The target is the KH-like domain of GTPase Der from Trichodesmium erythraeum.

Target sequence: RRVTTSVINEVLEEAISWNSPPTNRQGRQGKIYYGTQVTSKPPTIALFVNDPKRFPENYRRYIQSQFRQHLGFTGTPIRLLWRGKK

Starting antibody Fv, numbered sequentially along each chain: VH: QVQLVQSGAEVKKPGASVKVSCKASGYTSNILGIHWVRQAPGQGLEWMGRIYLEIGDTKYAPRLQDRVTMTRDTSTSTVYMELSSLRSEDTAVYYCARLLGSSGVYKDNNDYWGQGTTVTVSS VL: DVVMTQSPLSLPVTLGQPASISCKSSQSLLNQFGYNRLNWFQQRPGQSPRRLIYKASNRDSGVPDRFSGSGSGTDFTLKISRVEAEDVGVYYCMQSYSGSLTFGQGTRLEIK

The predicted pose of the binder on its target:
């Protein structure tokens, strides 16, 4: 199943606004610029971020949960790829 | 169709703790976080924090973070807010709410509020 | 933290006349996706709050079209084009910019 980039980023915008990424010990916060679906078997969403190391496992689980629930992938595993900008 | 039902009124003495429950029913209860908002008599709304039912993640208002704890029981779709070291200024109605920042992609984008739980702190 | 300041705090209005409520935030609520994370709530006497407006200008389902929101950045306005008796209550703005929410002080709307 394939979902448009526009829909993915609407869900992402809501998810980040209600629960922002944590700030690390150096005062630097994770930032997610946008997401897009890169494959459909299995459904895989690439998230383009400032630094993948700023997204701990519990925050990654939060984003995955938001996508699963709001994009209609219940019962189907979604893969998330956390990609740095450069 | 989504309902948030809270536990009944409480009367407490200063220094005690109170634990208020909020049970979600109808629609899936794990879509968004459950927020707690209180309102002292004649006063405005104060956000206390929120918890995500599925993953248990919490965030608390900085003013209350030393005294508030939120927990959940996924098997009963219930969240709890516990406030410790109660003071008379904690007398308020405590609401739980499901707040959606809605776009056209969400099936159910309305907010849902519990009926409120009155907590009275008096000596 | 983000401070939300409403004015006026008390708003007596004649039935059928317009009403306008201002909300100002201590920092911009415009996020990286281009949305203003500003919400308006209504609380009728004796009731739980109810959201009227999300993302500054979008009405929730079931909210009458006499309610409108506008503004961007730090300055926001809720307008009621023709006040009805059922509109009596307290109105709150609330920011949802970064996961830590704050409300304005509230504006009490009364029929004079």
């Amino acid at each position: 199943r394939r979902v448009t980039t526009s829909v993915i980023n609407e869900v992402l915008e809501e998810a980040i606004s209600w629960n922002s990424p944590p700030t690390n010990r150096q005062g630097r916060q994770g930032k997610i610029y946008y997401g897009t679906q890169v494959t459909s078997k299995p459904p895989t969403i690439a998230l383009f971020v400032n630094d993948p190391k700023r997204f701990p496992e519990n925050y990654r689980r939060y984003i995955q949960s938001q996508f699963r629930q709001h994009l209609g992938f219940t019962g189907t595993p979604i893969r998330l790829l956390w990609r740095g900008k450069k | 169709q989504v309902q948030l039902v809270q536990s009944g009124a409480e009367v407490k003495k200063p220094g005690a703790s109170v634990k208020v429950s909020c049970k979600a029913s109808g629609y899936t209860s794990n879509i968004l976080g459950i927020h707690w908002v209180r309102q002292a008599p004649g006063q405005g709304l104060e956000w206390m924090g929120r918890i995500y039912l599925e993953i248990g993640d919490t965030k608390y208002a900085p003013r209350l973070q030393d005294r508030v704890t939120m927990t959940r029981d996924t098997s009963t779709s219930t969240v709890y807010m516990e406030l410790s070291s109660l003071r008379s200024e904690d007398t308020a109605v405590y609401y739980c709410a499901r707040l959606l920042g809605s776009s056209g992609v969400y099936k159910d984008n309305n907010d849902y509020w519990g009926q409120g739980t009155t907590v009275t702190v008096s000596s | 933290d983000v401070v939300m300041t409403q004015s006026p705090l008390s708003l007596p209005v004649t039935l059928g006349q317009p009403a306008s409520i201002s909300c100002k935030s201590s920092q911009s609520l415009l996020n990286q996706f281009g949305y203003n994370r500003l919400n308006w709530f209504q609380q009728r006497p004796g009731q739980s709050p109810r959201r009227l407006i999300y993302k500054a200008s979008n009405r929730d389902s079931g909210v009458p079209d006499r309610f409108s929101g506008s503004g961007s950045g730090t300055d926001f306005t809720l307008k009621i084009s023709r006040v009805e008796a059922e509109d009596v209550g307290v109105y709150y703005c609330m920011q949802s910019y970064s996961g830590s929410l704050t409300f304005g002080q509230g504006t009490r709307l009364e029929i004079k």

All structures and binding outcomes here are predicted, not measured.

## Trial 1

Owing to VH p.Asp57Thr/VH p.Ser102Arg/VL p.Tyr97Gln, the complex is predicted to weaken greatly. In the parent, here the starting design, the VH Ser102 backbone hydrogen-bonds to target Glu14, while the other two positions only graze the target. The variant cannot be placed reliably, so contacts do not reveal which change is responsible.

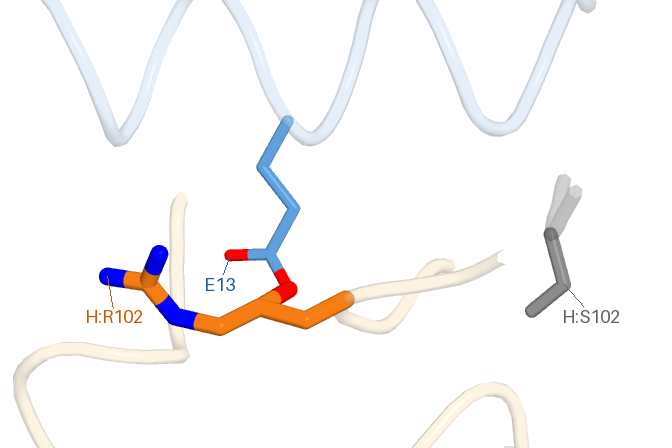
VH p.Ser102Arg with target Glu13, the parent overlaid on the new pose (old side chain gray, new orange, target blue). Only one of the repeated predictions is pictured each time, with dashes for its possible hydrogen bonds; the discussion ignores those that don't recur across predictions.

## Trial 2

With VH p.Leu100Tyr/VH p.Tyr106Leu/VL p.Leu101Val on the binder, predicted affinity increases over the parent. VH position 100 goes from skimming target Trp18 to resting against His70. VH Leu106 keeps target His70 and trades Glu14 for Gln69, while the smaller VL Val101 still meets target Trp18. Extra packing around target His70 may help, but no change is isolated. This becomes the parent.

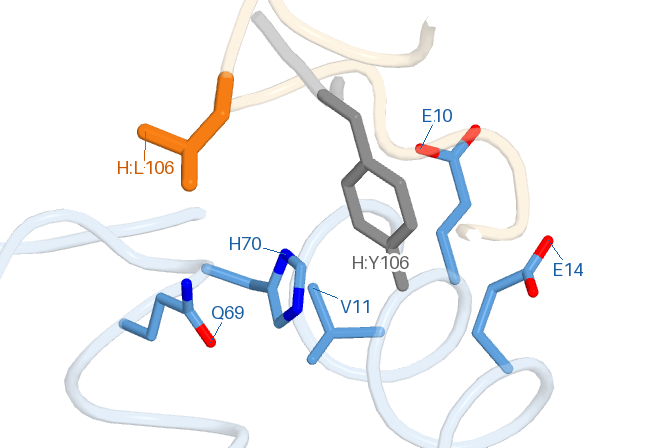
VH p.Tyr106Leu with target Glu14, Gln69 and His70.

## Trial 3

Modeled here is VH p.Tyr52Ile/VH p.Ser102His/VL p.Gln32Phe, which appears to impair binding. VH Ile52 still touches target Tyr62 but lacks a hydroxyl to bond with it. VL Phe32 exchanges a hydrogen bond to the target Ile32 backbone for packing against Tyr33. VH His102 adds bonds to target Glu10 and His70, apparently too little compensation. The parent stays.

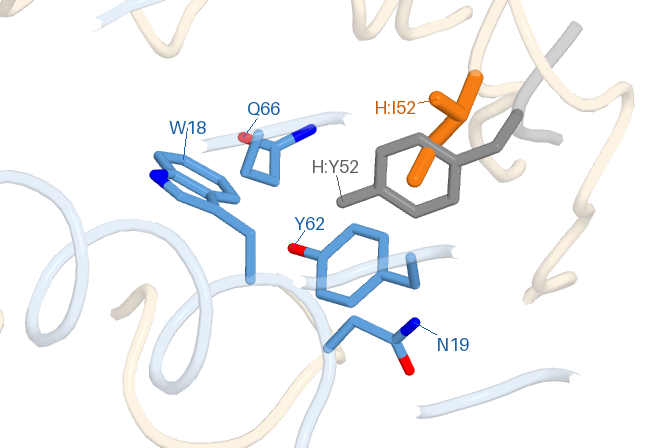
VH p.Tyr52Ile with target Asn19 and Tyr62.

## Trial 4

If VH p.Arg50Ser is made, the binder is expected to bind worse. VH Arg50 hydrogen-bonds to Asn19 in a target loop, whereas serine makes no lasting contact, probably because it is too short. VL Asn31 also loses its bond to target Ser17. Arginine is retained.

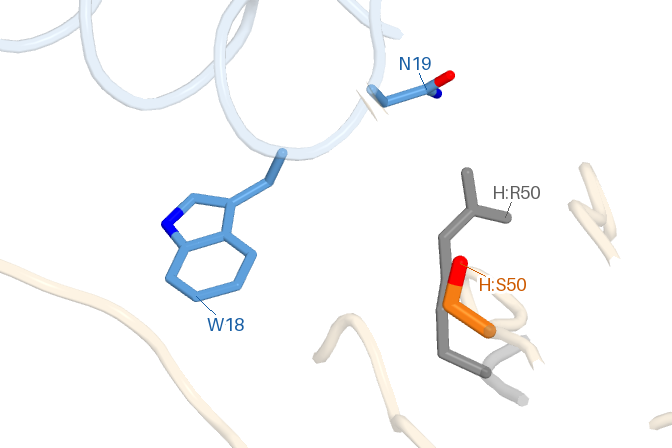
VH p.Arg50Ser with target Trp18 and Asn19.

## Trial 5

For VH p.Tyr52Leu/VH p.Leu99Ile/VL p.Arg37Asn, the computed binding call is much weaker than the parent. No dependable pose emerges. In the parent, VH Tyr52 bonds to target Tyr62, VH Leu99 lies against target Trp18, and VL Arg37 forms salt bridges with target Glu13 and Glu14. Removing both a hydroxyl and a positive charge is a plausible cause. The changes are dropped.

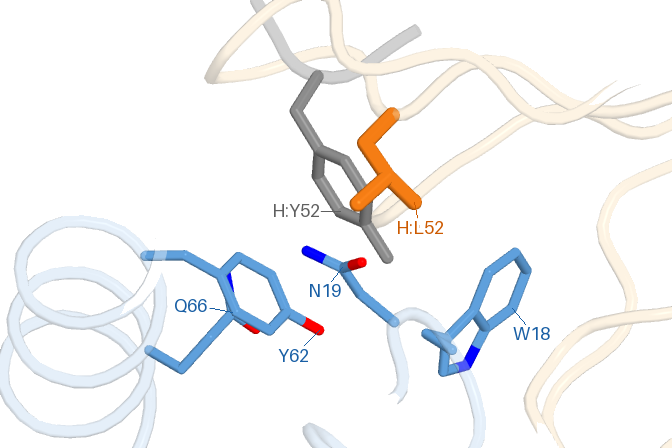
VH p.Tyr52Leu with target Trp18, Asn19 and Tyr62.

## Trial 6

VH p.Tyr52Met/VL p.Ser96Trp/VL p.Gly99Gln leaves a far weaker predicted binder. In the parent, VL Ser96 fits against target Trp18, and VL Gly99 bonds backbone to backbone with target Ser17. Larger residues may crowd this close approach, and VH Met52 lacks the hydroxyl that suits target Tyr62. Without a trustworthy pose, both explanations are tentative. The parent stands.

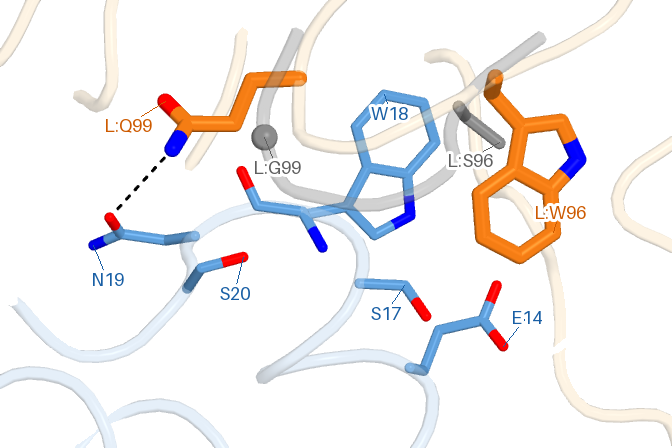
VL p.Ser96Trp/VL p.Gly99Gln with target Ser17, Trp18 and Ser20.

## Trial 7

Owing to VH p.Tyr52Leu/VH p.Val105Tyr/VL p.Arg37Asn, the modeled complex weakens sharply. VL Asn37 loses the salt bridges to target Glu13 and Glu14, VH Leu52 loses the bond to target Tyr62, and the binder shifts. VH Tyr105 reaches target Arg1 and Val7 without rescuing it. The two changes shared with trial 5 are the likely cause, though they are not separated. Nothing carries forward.

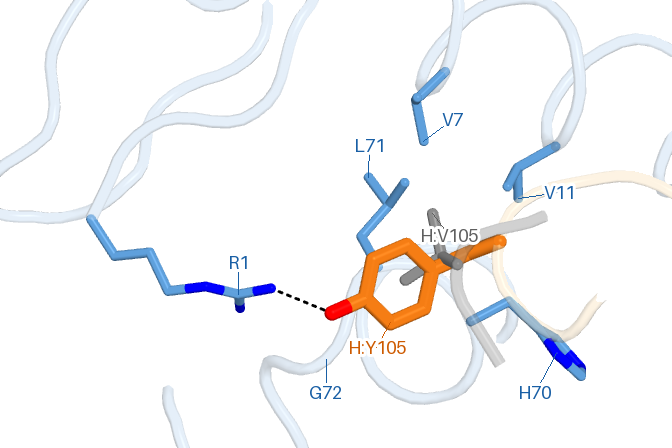
VH p.Val105Tyr with target Arg1, Val7 and His70.

## Trial 8

With VH p.Tyr100Leu/VH p.Gly104Tyr/VL p.Gln32Asp on the binder, predicted affinity roughly matches the parent. VH Tyr104 gains contact with target Val7 and Glu10, while VH Leu100 largely releases target His70. VL Asp32 swaps the bond to the target Ile32 backbone for a salt bridge with Lys31. VH Arg50 also loses its bond to target Asn19. Gains and losses seem to cancel, and the parent stays.

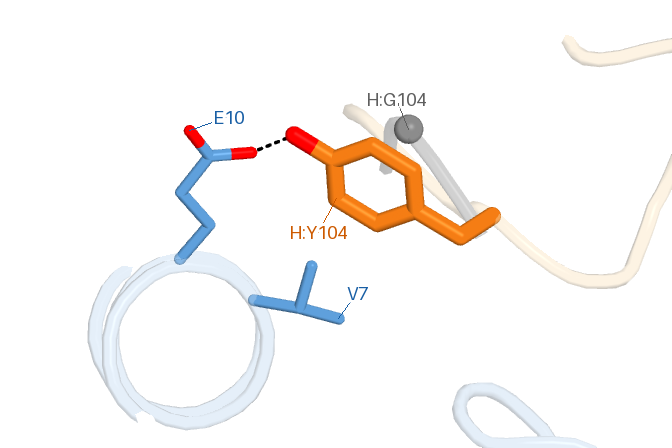
VH p.Gly104Tyr with target Val7 and Glu10.

## Trial 9

The modeled change is VH p.Glu54His/VH p.Leu99Pro/VH p.Leu106Tyr, and it appears to impair binding severely. Proline replaces a leucine that leans on target Trp18 and may distort CDR-H3. VH Glu54 only brushes the target in this parent, and the starting design accommodates VH Tyr106, so proline is the leading suspect. The pose is too uncertain to confirm this, and the parent remains.

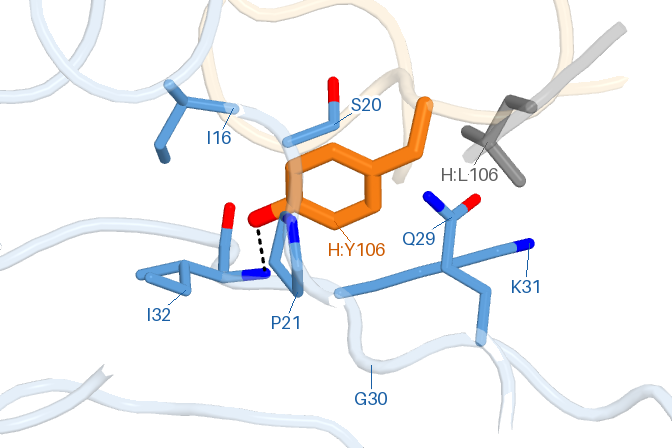
VH p.Leu106Tyr with target Ile16, Ser20 and Lys31, the parent overlaid on the new pose.

## Trial 10

If VH p.Ile31Lys/VH p.Tyr100Gly/VL p.Tyr35Asn is made, binding is predicted to be slightly better. VH Lys31 reaches target Gln69, where isoleucine has no stable contact. VL Asn35 keeps packing against target Glu13 and adds a hydrogen bond, a natural pairing of amide and carboxylate. These gains may outweigh the contact with target His70 that VH Gly100 gives up. This becomes the parent.

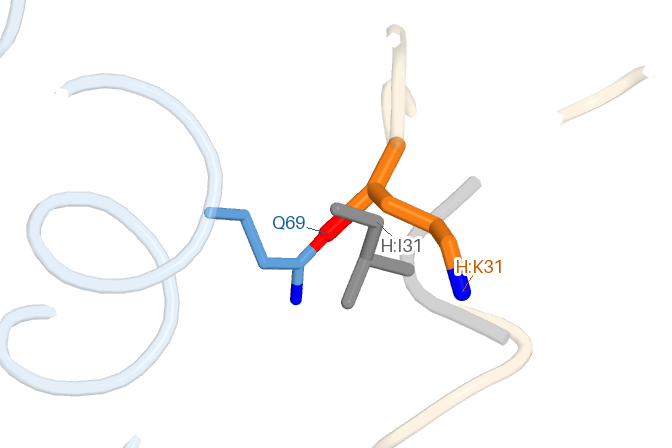
VH p.Ile31Lys with target Gln69, the previous parent overlaid on the new pose.

## Trial 11

For VL p.Arg37Lys, the computed binding call is essentially unchanged from the parent. Lysine keeps the salt bridge to target Glu13 and the hydrogen bond to Ser17, but loses Glu14. Set beside the asparagine variants, this suggests that positive charge and reach matter more than arginine itself. The parent keeps arginine.

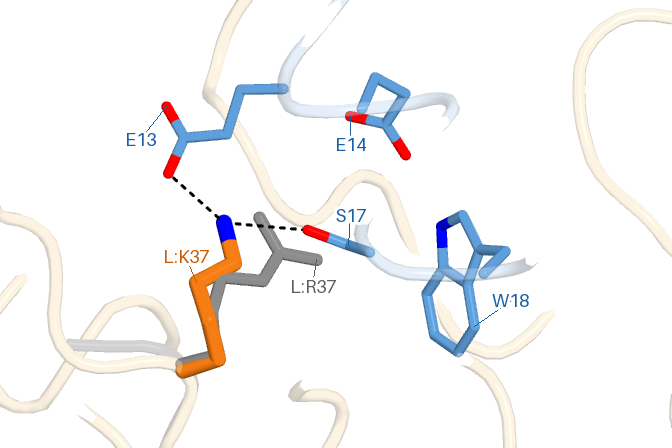
VL p.Arg37Lys with target Glu13, Glu14 and Ser17.

## Trial 12

VH p.Lys31Ile/VH p.Gly100Leu/VH p.Leu106Tyr leaves a binder predicted to be about as good as the parent. VH Ile31 loosens contact with target Gln69, while VH Leu100 and VH Tyr106 both meet target His70. These changes restore the starting VH, which hints that VL Asn35 and VL Val101 account for much of the earlier gain. The parent is kept.

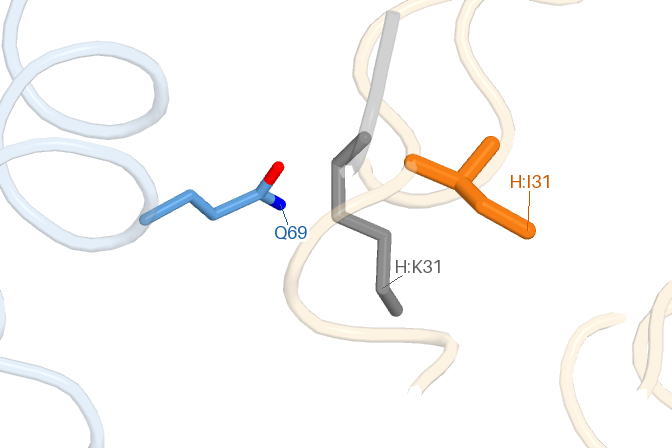
VH p.Lys31Ile with target Gln69.

## Trial 13

Owing to VH p.Glu54Lys/VH p.Asp57Thr/VH p.Val105Phe, the complex is predicted to weaken. In this parent, VH Glu54 bonds to target Ser65 and Gln69 and pairs with Arg68. Lysine loses these links and may be repelled by the arginine. VH Thr57 drops the bond to target Asn19. VH Phe105 spreads over target Glu10, Val11, Glu14 and His70, seemingly without repaying the polar losses. The changes are discarded.

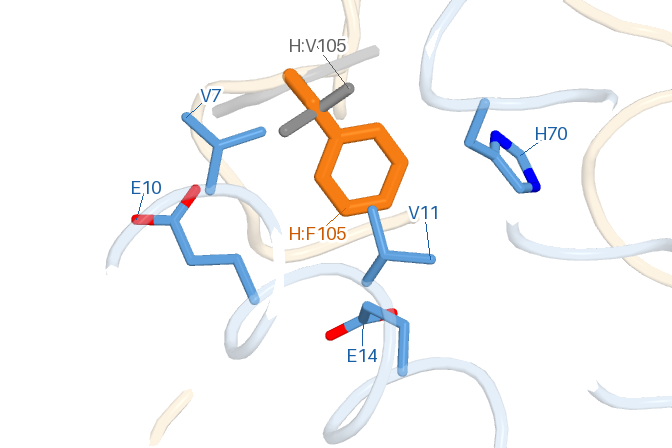
VH p.Val105Phe with target Glu10, Val11, Glu14 and His70.

## Trial 14

With VH p.Leu32Tyr on the binder, predicted affinity rises above the parent. Leucine at this CDR-H1 position only skims target Glu14 and His70, whereas tyrosine settles against His70. The longer aromatic side chain probably fits the histidine ring better, even though VH Val105 loses contact with target Val11 and His70. This single change gives the new parent.

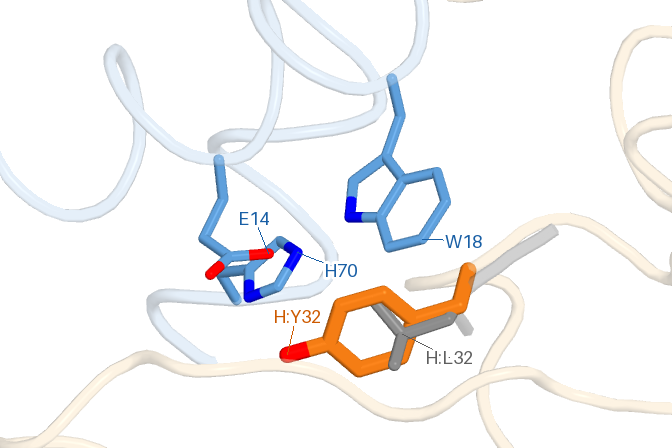
VH p.Leu32Tyr with target Glu14, Trp18 and His70.

## Trial 15

Modeled in this case is VH p.Arg50His/VH p.Tyr52Phe/VH p.Leu106Ser, which appears to impair binding. VH Phe52 preserves packing with target Tyr62 but loses the hydrogen bond, and the small VH Ser106 no longer reaches target His70. VH position 50 makes only marginal contact before and after. Either loss could contribute, and the parent stays.

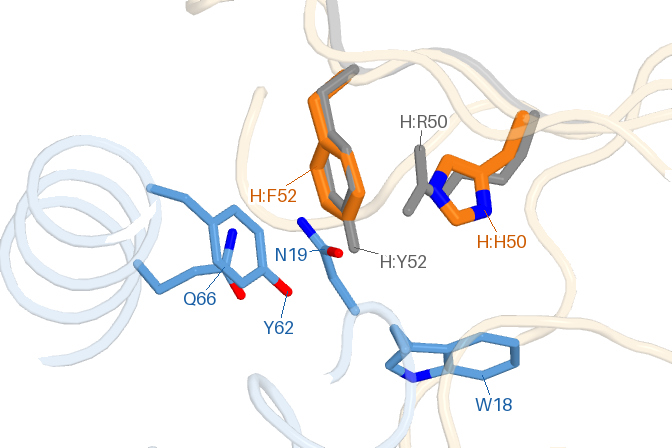
VH p.Arg50His/VH p.Tyr52Phe with target Trp18, Asn19 and Tyr62.

## Trial 16

If VH p.Ser29Tyr/VH p.Ile55Gln/VL p.Phe33Lys is made, the binder is expected to bind worse. VH Gln55 trades packing against target Tyr62 for a bond to Ser65. VL Lys33 gains a salt bridge to target Glu10 but leaves Ile16, and VH position 29 stays unengaged. The new polar links seem poor substitutes for hydrophobic contact. The parent is retained.

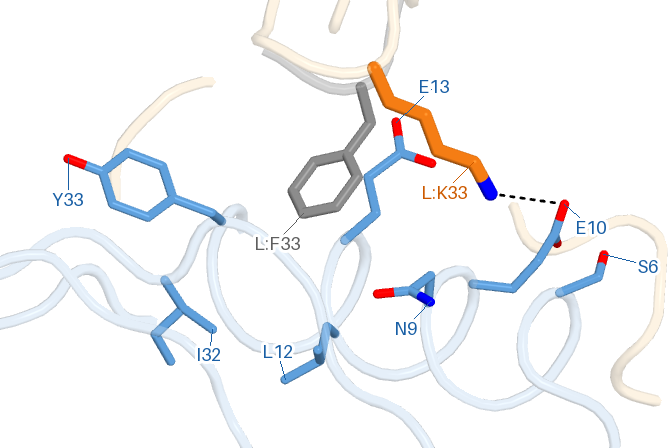
VL p.Phe33Lys with target Glu10, Leu12 and Glu13.

## Trial 17

For VH p.Lys31Ile, the computed binding call is about level with the parent. Both residues lie against target Gln69 and His70 and bond to Gln66 through their own backbone, so the lysine charge appears dispensable. The parent keeps lysine.

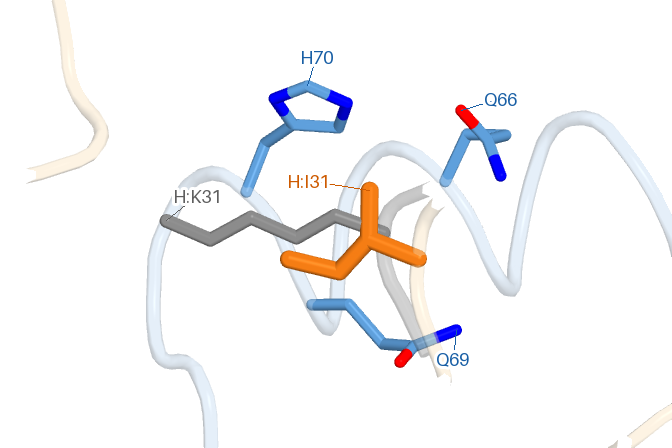
VH p.Lys31Ile with target Gln66, Gln69 and His70.

## Final design

The best design comes from trial 14 and is predicted to bind far better than the start. It carries VH p.Ile31Lys/VH p.Leu32Tyr/VH p.Leu100Gly/VH p.Tyr106Leu/VL p.Tyr35Asn/VL p.Leu101Val.

Final sequence: VH: QVQLVQSGAEVKKPGASVKVSCKASGYTSNKYGIHWVRQAPGQGLEWMGRIYLEIGDTKYAPRLQDRVTMTRDTSTSTVYMELSSLRSEDTAVYYCARLGGSSGVLKDNNDYWGQGTTVTVSS VL: DVVMTQSPLSLPVTLGQPASISCKSSQSLLNQFGNNRLNWFQQRPGQSPRRLIYKASNRDSGVPDRFSGSGSGTDFTLKISRVEAEDVGVYYCMQSYSGSVTFGQGTRLEIK

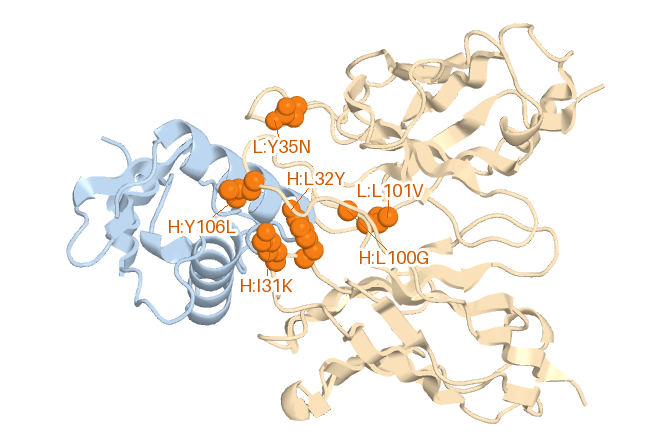
The final complex, with the target pale blue, the binder pale orange and side chains that differ from the start as orange spheres.

The predictions favor matching charges on two target helices: arginine or lysine at VL 37 facing target Glu13, and glutamate at VH 54 facing target Arg68. They favor tyrosine at VH 32 against target His70, the only gain traced to a single change. Target Tyr62 appears to want the ring and hydroxyl of VH Tyr52, since every replacement fares worse, though always alongside other changes. Hydrophobic VH Leu99, VH Ile55 and VL Phe33 cover target Trp18, Tyr62 and Ile16, respectively, while VH 31 and VH 100 tolerate different side chains.

The predictions disfavor shortening VH Arg50 to serine. Less certainly, because the evidence comes from combined changes, they disfavor bulk at VL 96 and VL 99, proline at VH 99, loss of the matching charges, and polar residues in place of the hydrophobic contacts.